Student: This site on an E3 ubiquitin-protein ligase mixes basic side chains, small hydrophobic patches and polar loops. How can an antibody Fv suit them all without burying charges unpaired?

The target is: MQIKPVCPICGEVYGTMWGAQPEGTMEWKVDPHLPLPGYERHGTIVVMYDFPDGIQTSNHPNPGRRYYGCHRRAYLPNTAEGMEVCRLLHKAFQTKLLFTVGQSVTTGMDNCVIWNDIHHKTNTHGGPTNHGYPDPDYLRRVKEELAVKGITTL

The starting Fv is: VH: EVQLVESGGGLVQPGGSLRLSCAASGFYLVVYDIHWVRQAPGKGLEWVASIDPFDDKTSYADSVKGRFTISADTSKNTAYLQMNSLRAEDTAVYYCARDGDPDEDDNPNYKTLAYWGQGTLVTVSS VL: DIQMTQSPSSLSASVGDRVTITCRASQSDRIVVAWYQQKPGKAPKLLIYSDKKLYSGVPSRFSGSRSGTDFTLTISSLQPEDFATYYCQQGLIPLTFGQGTKVEIK

The predicted pose of the binder on its target:
């Protein structure tokens, strides 16, 4: 059972928030030669998430049933702020906040590892409507999303 | 503006070797999976191999395992298919293809071939 | 490997006809299907992905659906440019295609 450490009046997080993310791995590598629109003189931090298939727990919609894993990739500019966001995402990953088990909106399939509510850039291009760059406010927005979950610097 | 151009096809004897190239433009190869799909004359489509150029993970159809090698050179934005020990049944038009861009909740384990080259013909004949 | 059994292998139809092509998958879960159109001497073109999503630039007369292991491509009113061969494809590695359906002028 997960208890949310959120003040019901002001909404501030006063403890560690835990999500329903299944077991998986998060890795990242820098590609110094992959430019992102809006950051063309910088390389890219490529973030890789890997979730094997597994069994749902009491925190998931269908406990005891299988869930289907995934491999996901996301992109951040290789700047000081981009690396800061990468570290915040790592903290959120460790507290199980980035993914959950649910129904894929794209395919309609149940029992899938899907994104939770922290937005990632899954394309290098196409701007905000295509989950890509350029998007000059993205790093600020994702830090605000993470802060709502109690994930901040320090 | 996304383009894939295959080259390197031709006539080869059984047991011979051939290397196909897939030159990509309009996108960075390192970002997307690249696939080889073949089509024998008058026949349907058959998947051959796939590569993730970022980490060089590869997969092969059983019909080509041990004989074919897919690779990528991200500095040249080009993928390759090395075909060894060729057989008559390898005669086909060979296409390279790229995945489409994912939707927001798209599960990337499922491969959809949104972009295709024009193909290059490989003929294996005595 | 997941087998995709496509039917019919060919059909004859007139402009304006409703055309239905079916693929059956050999397993009931984890299957997501794409549909492709191929004209002679050309590479395949993506029509439908994720069972029923219309790819960009594809006319709305094309639609996809699924029921269990059965996947269907429908052309609601056949046009002259739709005479081609159609393939289904399931999206898990190792990728597999149906055998194809040739749509011909009656």
């Amino acid at each position: 059972m997960q208890i949310k450490p959120v003040c019901p009046i002001c909404g501030e997080v006063y403890g560690t928030m835990w999500g329903a993310q299944p077991e998986g791995t998060m890795e990242w590598k820098v590609d110094p030669h992959l430019p992102l629109p809006g950051y063309e003189r910088h390389g890219t931090i490529v973030v890789m998430y890997d979730f094997p298939d597994g069994i749902q727990t009491s925190n998931h919609p269908n406990p005891g049933r299988r869930y289907y894993g995934c491999h996901r990739r996301a992109y951040l500019p290789n700047t000081a702020e981009g690396m800061e966001v990468c570290r915040l995402l790592h903290k959120a990953f460790q507290t199980k906040l980035l993914f959950t088990v649910g129904q894929s909106v794209t395919t309609g399939m149940d029992n899938c590892v899907i994104w939770n509510d922290i937005h990632h850039k899954t394309n290098t291009h196409g701007g905000p409507t295509n989950h890509g760059y350029p998007d000059p406010d993205y790093l600020r927005r994702v830090k605000e999303e993470l802060a709502v979950k109690g994930i901040t610097t320090l | 503006e996304v383009q894939l151009v295959e080259s390197g096809g031709g006539l080869v004897q059984p047991g011979g070797s051939l290397r196909l190239s897939c030159a990509a433009s309009g996108f960075y190869l390192v970002v997307y999976d690249i696939h080889w799909v073949r089509q024998a004359p008058g026949k349907g489509l058959e998947w051959v191999a796939s590569i993730d150029p970022f980490d060089d993970k590869t997969s092969y159809a059983d019909s080509v395992k041990g004989r074919f090698t897919i690779s990528a050179d991200t500095s040249k934005n080009t993928a390759y298919l090395q075909m060894n020990s060729l057989r008559a049944e390898d005669t086909a038009v060979y296409y390279c293809a790229r995945d489409g861009d994912p939707d927001e909740d798209d599960n990337p384990n499922y491969k959809t071939l949104a972009y295709w080259g024009q193909g290059t013909l490989v003929t294996v004949s005595s | 490997d997941i087998q995709m059994t496509q039917s019919p292998s060919s059909l004859s139809a007139s402009v304006g006809d409703r055309v239905t092509i079916t693929c059956r998958a050999s397993q009931s879960d984890r299957i997501v299907v794409a549909w492709y159109q191929q004209k002679p001497g050309k590479a395949p073109k993506l029509l439908i992905y994720s069972d029923k999503k219309l790819y960009s630039g594809v006319p709305s007369r094309f639609s996809g659906s699924r029921s269990g292991t059965d996947f269907t491509l429908t052309i609601s009113s056949l046009q002259p440019e739709d005479f081609a061969t159609y393939y289904c494809q399931q999206g898990l590695i190792p990728l597999t295609f149906g055998q194809g359906t040739k749509v011909e002028i009656k």

Tutor: We can judge it swap by swap against the reference, the best design so far. Every structure and binding effect here is computed, and none is measured. Numbering runs sequentially along each chain. Antibody residues are marked heavy or light, and all others are the target's.

Student: Heavy Asn109, in CDR-H3, hydrogen-bonds to the backbone of Gly69 and His71 and lies against Cys70. What does heavy N109R do?

Tutor: Predicted affinity decreases sharply. The arginine forms a salt bridge with Asp53 but gives up the asparagine's contacts, and the loop's hydrogen bonds rearrange. A short amide probably fits this backbone better than a long cation.

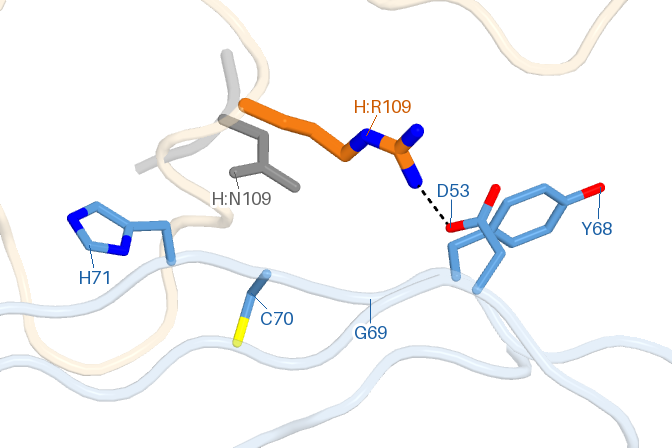
Heavy N109R beside Asp53 and Gly69 through His71, with the old side chain gray, the new one orange and target residues blue. Each close-up shows one of several predicted models, with close polar atoms joined by dashes; the discussion ignores those that don't recur across predictions.

Student: Heavy Tyr28, in CDR-H1, rests on Leu34 and Pro35. How about heavy Y28L?

Tutor: This variant is expected to be a much weaker binder, and its placement on the target is uncertain. Leucine is hydrophobic too, but may lack the ring's reach and flat face.

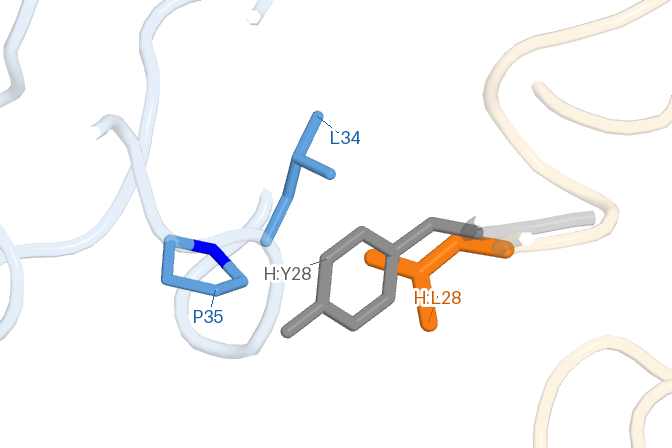
Heavy Y28L with Leu34 and Pro35.

Student: Nearby, heavy Tyr32 only grazes His125. What about heavy Y32P?

Tutor: It scores below the reference. Proline makes no lasting contact, and although heavy Val31 gains Tyr75, heavy Asp101 loses its hydrogen bond to His125. The tyrosine may help support the surrounding loops.

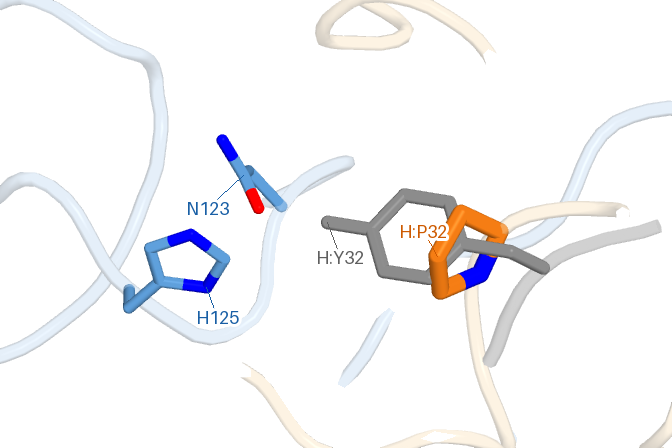
Heavy Y32P with Asn123 and His125.

Student: Light Arg30, in CDR-L1, forms a salt bridge with Asp53 and leans on Tyr68. And light R30F?

Tutor: Predicted affinity decreases greatly, and no reliable binding arrangement emerges. Phenylalanine could in principle stack on Tyr68, but it cannot pair with Asp53, which is the likely cost.

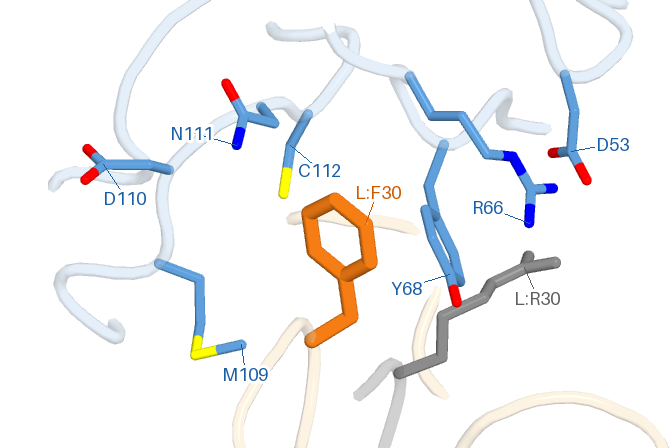
Light R30F with nearby residues including Asp53, Arg66 and Tyr68.

Student: Heavy Asp105, in CDR-H3, sits against Val105. What happens with heavy D105L?

Tutor: It scores level with the reference and is not kept. Leucine still touches Val105, while heavy Asp106 loses a backbone hydrogen bond to Thr106. Extra hydrophobicity seems to buy little here.

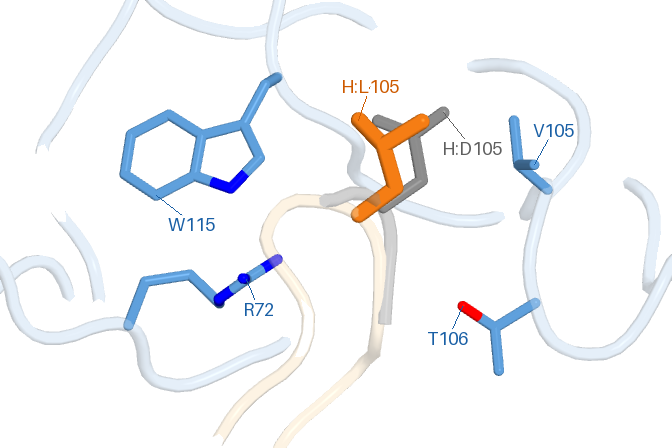
Heavy D105L with Arg72, Val105, Thr106 and Trp115.

Student: Heavy Asp106 contacts Thr106 and makes backbone hydrogen bonds to it and Arg72, while heavy Tyr28 covers Leu34 and Pro35. What of heavy Y28V + heavy D106E?

Tutor: The pair scores far below the reference, with no trustworthy placement. Losing the ring could be enough, given heavy Y28L, but the glutamate's share is unknown.

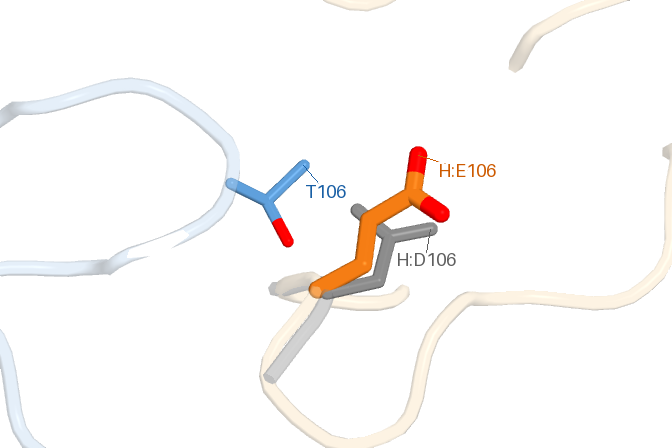
Heavy D106E with Thr106.

Student: Heavy Glu104, in CDR-H3, lies against His131, and light Lys53, in CDR-L2, against Thr106. How does heavy E104A + light K53N fare?

Tutor: Predicted affinity increases, and this becomes the reference. Alanine keeps the His131 contact and adds a backbone hydrogen bond to Trp115, while asparagine bonds to the Thr106 backbone. Shedding long charged side chains that lack salt bridges may allow a closer fit, though neither swap can be credited alone.

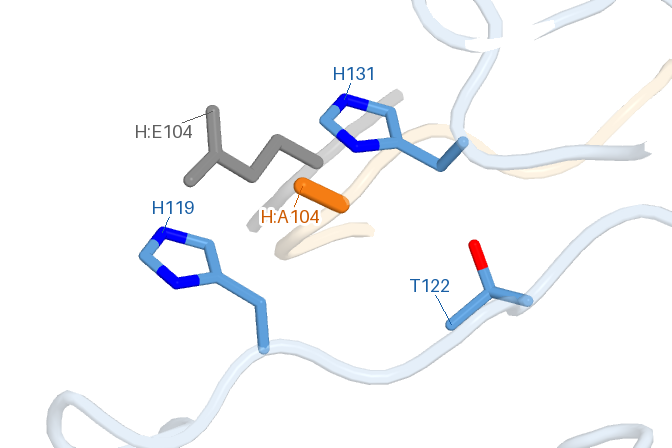
Heavy E104A with His119, Thr122 and His131.

Student: In this reference, heavy Tyr110 of CDR-H3 just brushes Met109. What does heavy Y110I give?

Tutor: A weaker binder is expected. Isoleucine has no persistent contact, and heavy Asn109 loses its bond to the His71 backbone. Perhaps the ring helps position the loop.

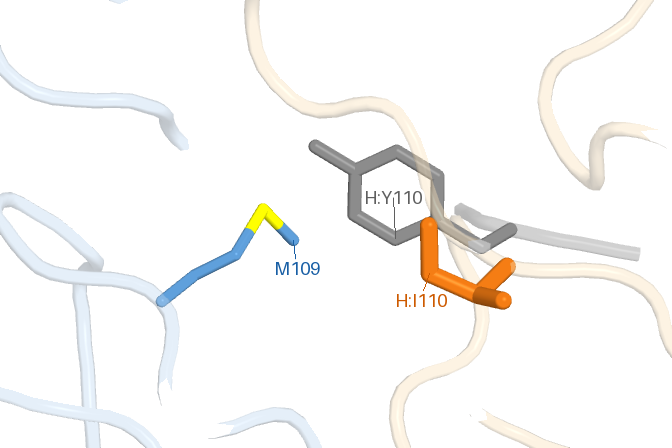
Heavy Y110I with Met109.

Student: Heavy Asp101, in the same loop, now has only marginal contact with Asn123 and His125. And heavy D101T?

Tutor: That scores below the reference. Threonine does not engage the target, though heavy Tyr28 picks up His125. The contacts offer no clear explanation.

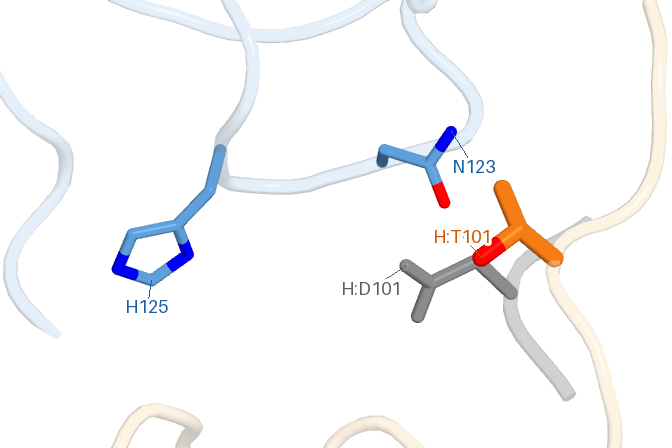
Heavy D101T with Asn123 and His125.

Student: Heavy Pro108, also in CDR-H3, nestles against His71 and Arg72. What about heavy P108T?

Tutor: Predicted affinity is essentially unchanged, so proline stays. Threonine touches His71 and bonds to its backbone but loses Arg72. Despite added contacts elsewhere, this looks like an even trade.

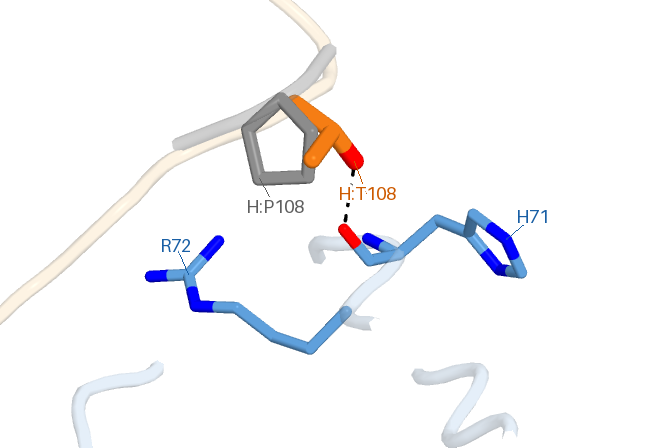
Heavy P108T with His71 and Arg72.

Student: Heavy Val31, in CDR-H1, touches Leu34 and Thr124, and light Tyr49, in the framework, skims Thr106. What comes of heavy V31N + light Y49F?

Tutor: Predicted affinity decreases. Asparagine keeps Leu34, reaches Tyr75, and hydrogen-bonds to Thr124 and, through its backbone, Arg73. Phenylalanine makes no stable contact. Burying an amide may cost more than those bonds repay, or the lost hydroxyl may matter; the pair cannot tell us which.

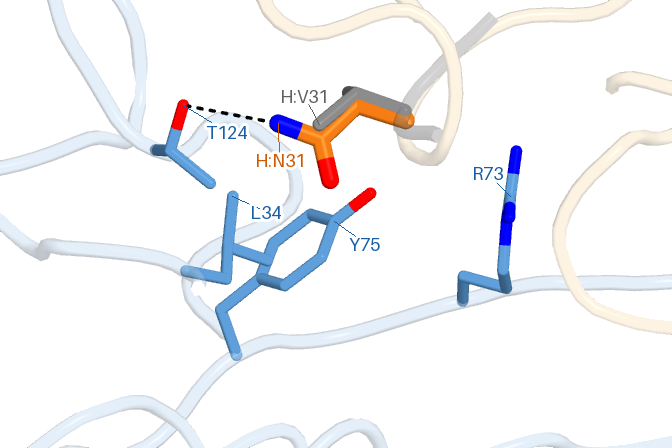
Heavy V31N with Leu34, Arg73, Tyr75 and Thr124.

Student: Take heavy D101N + light R30A. The aspartate grazes Asn123 and His125, and the arginine holds Asp53 and Tyr68.

Tutor: This is expected to be a far weaker binder. Asparagine finds no regular partner. Alanine still meets Tyr68, but the salt bridge is gone and light Asp29 stops resting on that ring. As with light R30F, the missing charge is suspect, although the heavy swap may contribute.

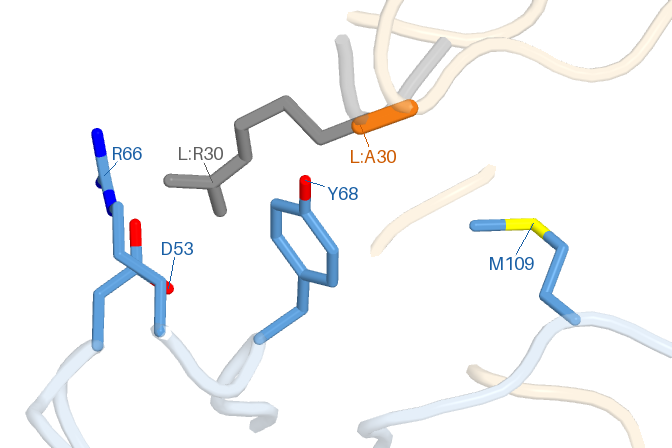
Light R30A with Asp53, Arg66, Tyr68 and Met109.

Student: Light Asp29, in CDR-L1, forms a salt bridge with Arg66, and both touches and hydrogen-bonds to Tyr68. What does light D29S do?

Tutor: It scores about the same and is not adopted. Serine loses those interactions, while CDR-H3 exchanges some contacts for others. The salt bridge may be worth little once the cost of shedding water is paid.

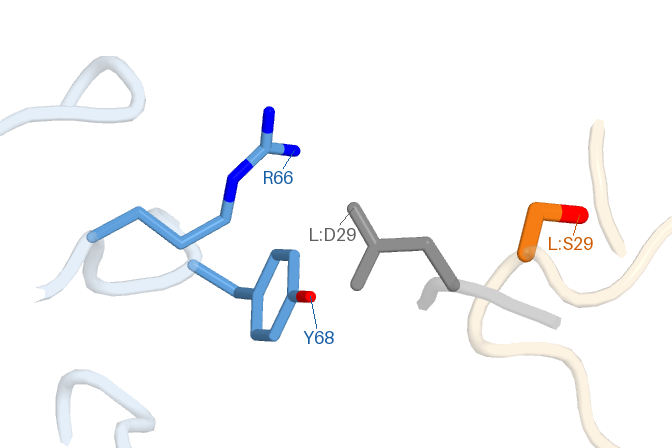
Light D29S with Arg66 and Tyr68.

Student: Heavy Pro102, in CDR-H3, scarcely meets Thr122 and Asn123. How about heavy P102S?

Tutor: It scores above the reference and takes its place. Serine settles against Thr122 and makes a backbone hydrogen bond to Asn123. Heavy Asp101 now touches Asn123 and bonds to Asn130, though heavy Asn109 releases the Gly69 backbone. Replacing proline frees the backbone and supplies an NH, which probably helps the loop fit.

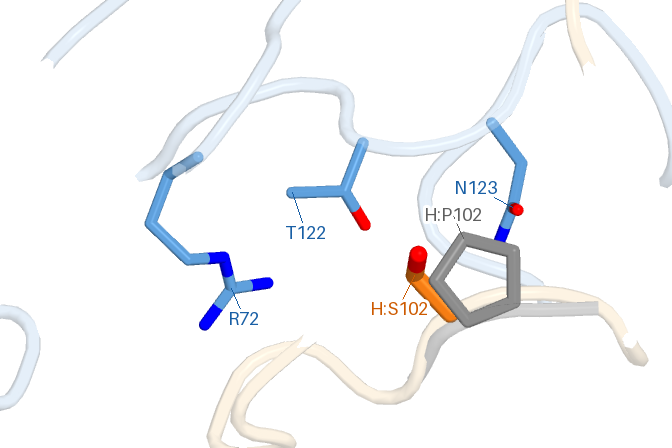
Heavy P102S with Arg72, Thr122 and Asn123.

Student: Heavy Asp55, in CDR-H2, has no consistent contact with the target. And heavy D55E?

Tutor: It is expected to be a stronger binder and becomes the reference. Glutamate lies against Met48, hydrogen-bonds to His71 and forms a salt bridge with Arg73. The charge is the same, so the extra methylene likely brings these partners within reach.

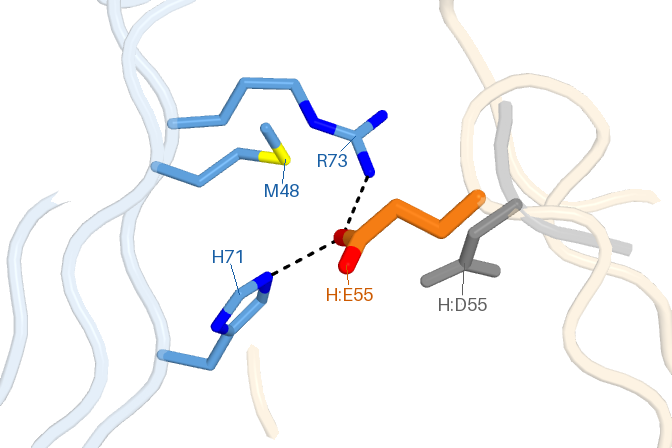
Heavy D55E with Met48, His71 and Arg73.

Student: Heavy Asp106 now makes a backbone hydrogen bond to Arg72. What happens with heavy D106G?

Tutor: Predicted affinity holds steady, and aspartate stays. Glycine only brushes His71, Arg72 and Trp115, but heavy Asp103 gains a bond to Thr106 and heavy Asp105 one to Ser104. The neighbours seem to compensate.

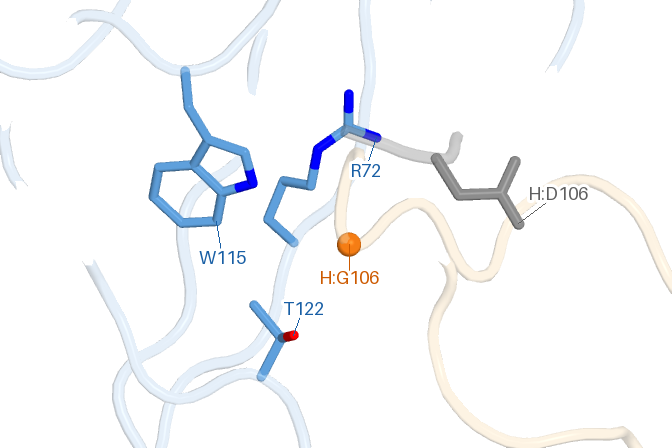
Heavy D106G with Arg72, Trp115 and Thr122, the old binder overlaid on the new pose.

Student: Which design comes out best overall?

Tutor: The one carrying heavy D55E + heavy P102S + heavy E104A + light K53N. It is expected to be a much stronger binder than the start, and its interface is modelled with confidence. In it, light Lys52 makes the Thr106 backbone bond seen earlier for light Asn53.

Its sequence is: VH: EVQLVESGGGLVQPGGSLRLSCAASGFYLVVYDIHWVRQAPGKGLEWVASIDPFEDKTSYADSVKGRFTISADTSKNTAYLQMNSLRAEDTAVYYCARDGDSDADDNPNYKTLAYWGQGTLVTVSS VL: DIQMTQSPSSLSASVGDRVTITCRASQSDRIVVAWYQQKPGKAPKLLIYSDKNLYSGVPSRFSGSRSGTDFTLTISSLQPEDFATYYCQQGLIPLTFGQGTKVEIK

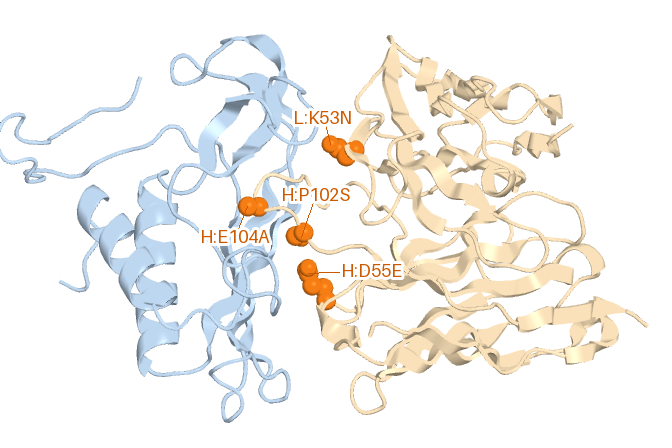
The final complex, target pale blue and binder pale orange, with side chains that differ from the start as orange spheres.

Student: So what does this target want from a binder?

Tutor: The predictions favor an aromatic ring at heavy 28 over Leu34 and Pro35, arginine at light 30 for Asp53, and a compact amide at heavy 109 along the backbone near His71. They favor an acid at heavy 55 long enough to join heavy Asp52 at Arg73. Heavy Phe54 covers Val46 and Met48, although no variant tests it.

In CDR-H3, they favor serine at heavy 102 and aspartate at heavy 101, with alanine at heavy 104 supported only together with light Asn53. Heavy 105, 106 and 108 and light 29 each tolerate the single swap tried, without gain.

They argue against replacing heavy Tyr28 with an aliphatic residue, neutralizing light Arg30 or putting a long cation at heavy 109. Heavy Tyr32 and heavy Tyr110 are also best retained, since even residues with little direct contact may hold the loops in shape.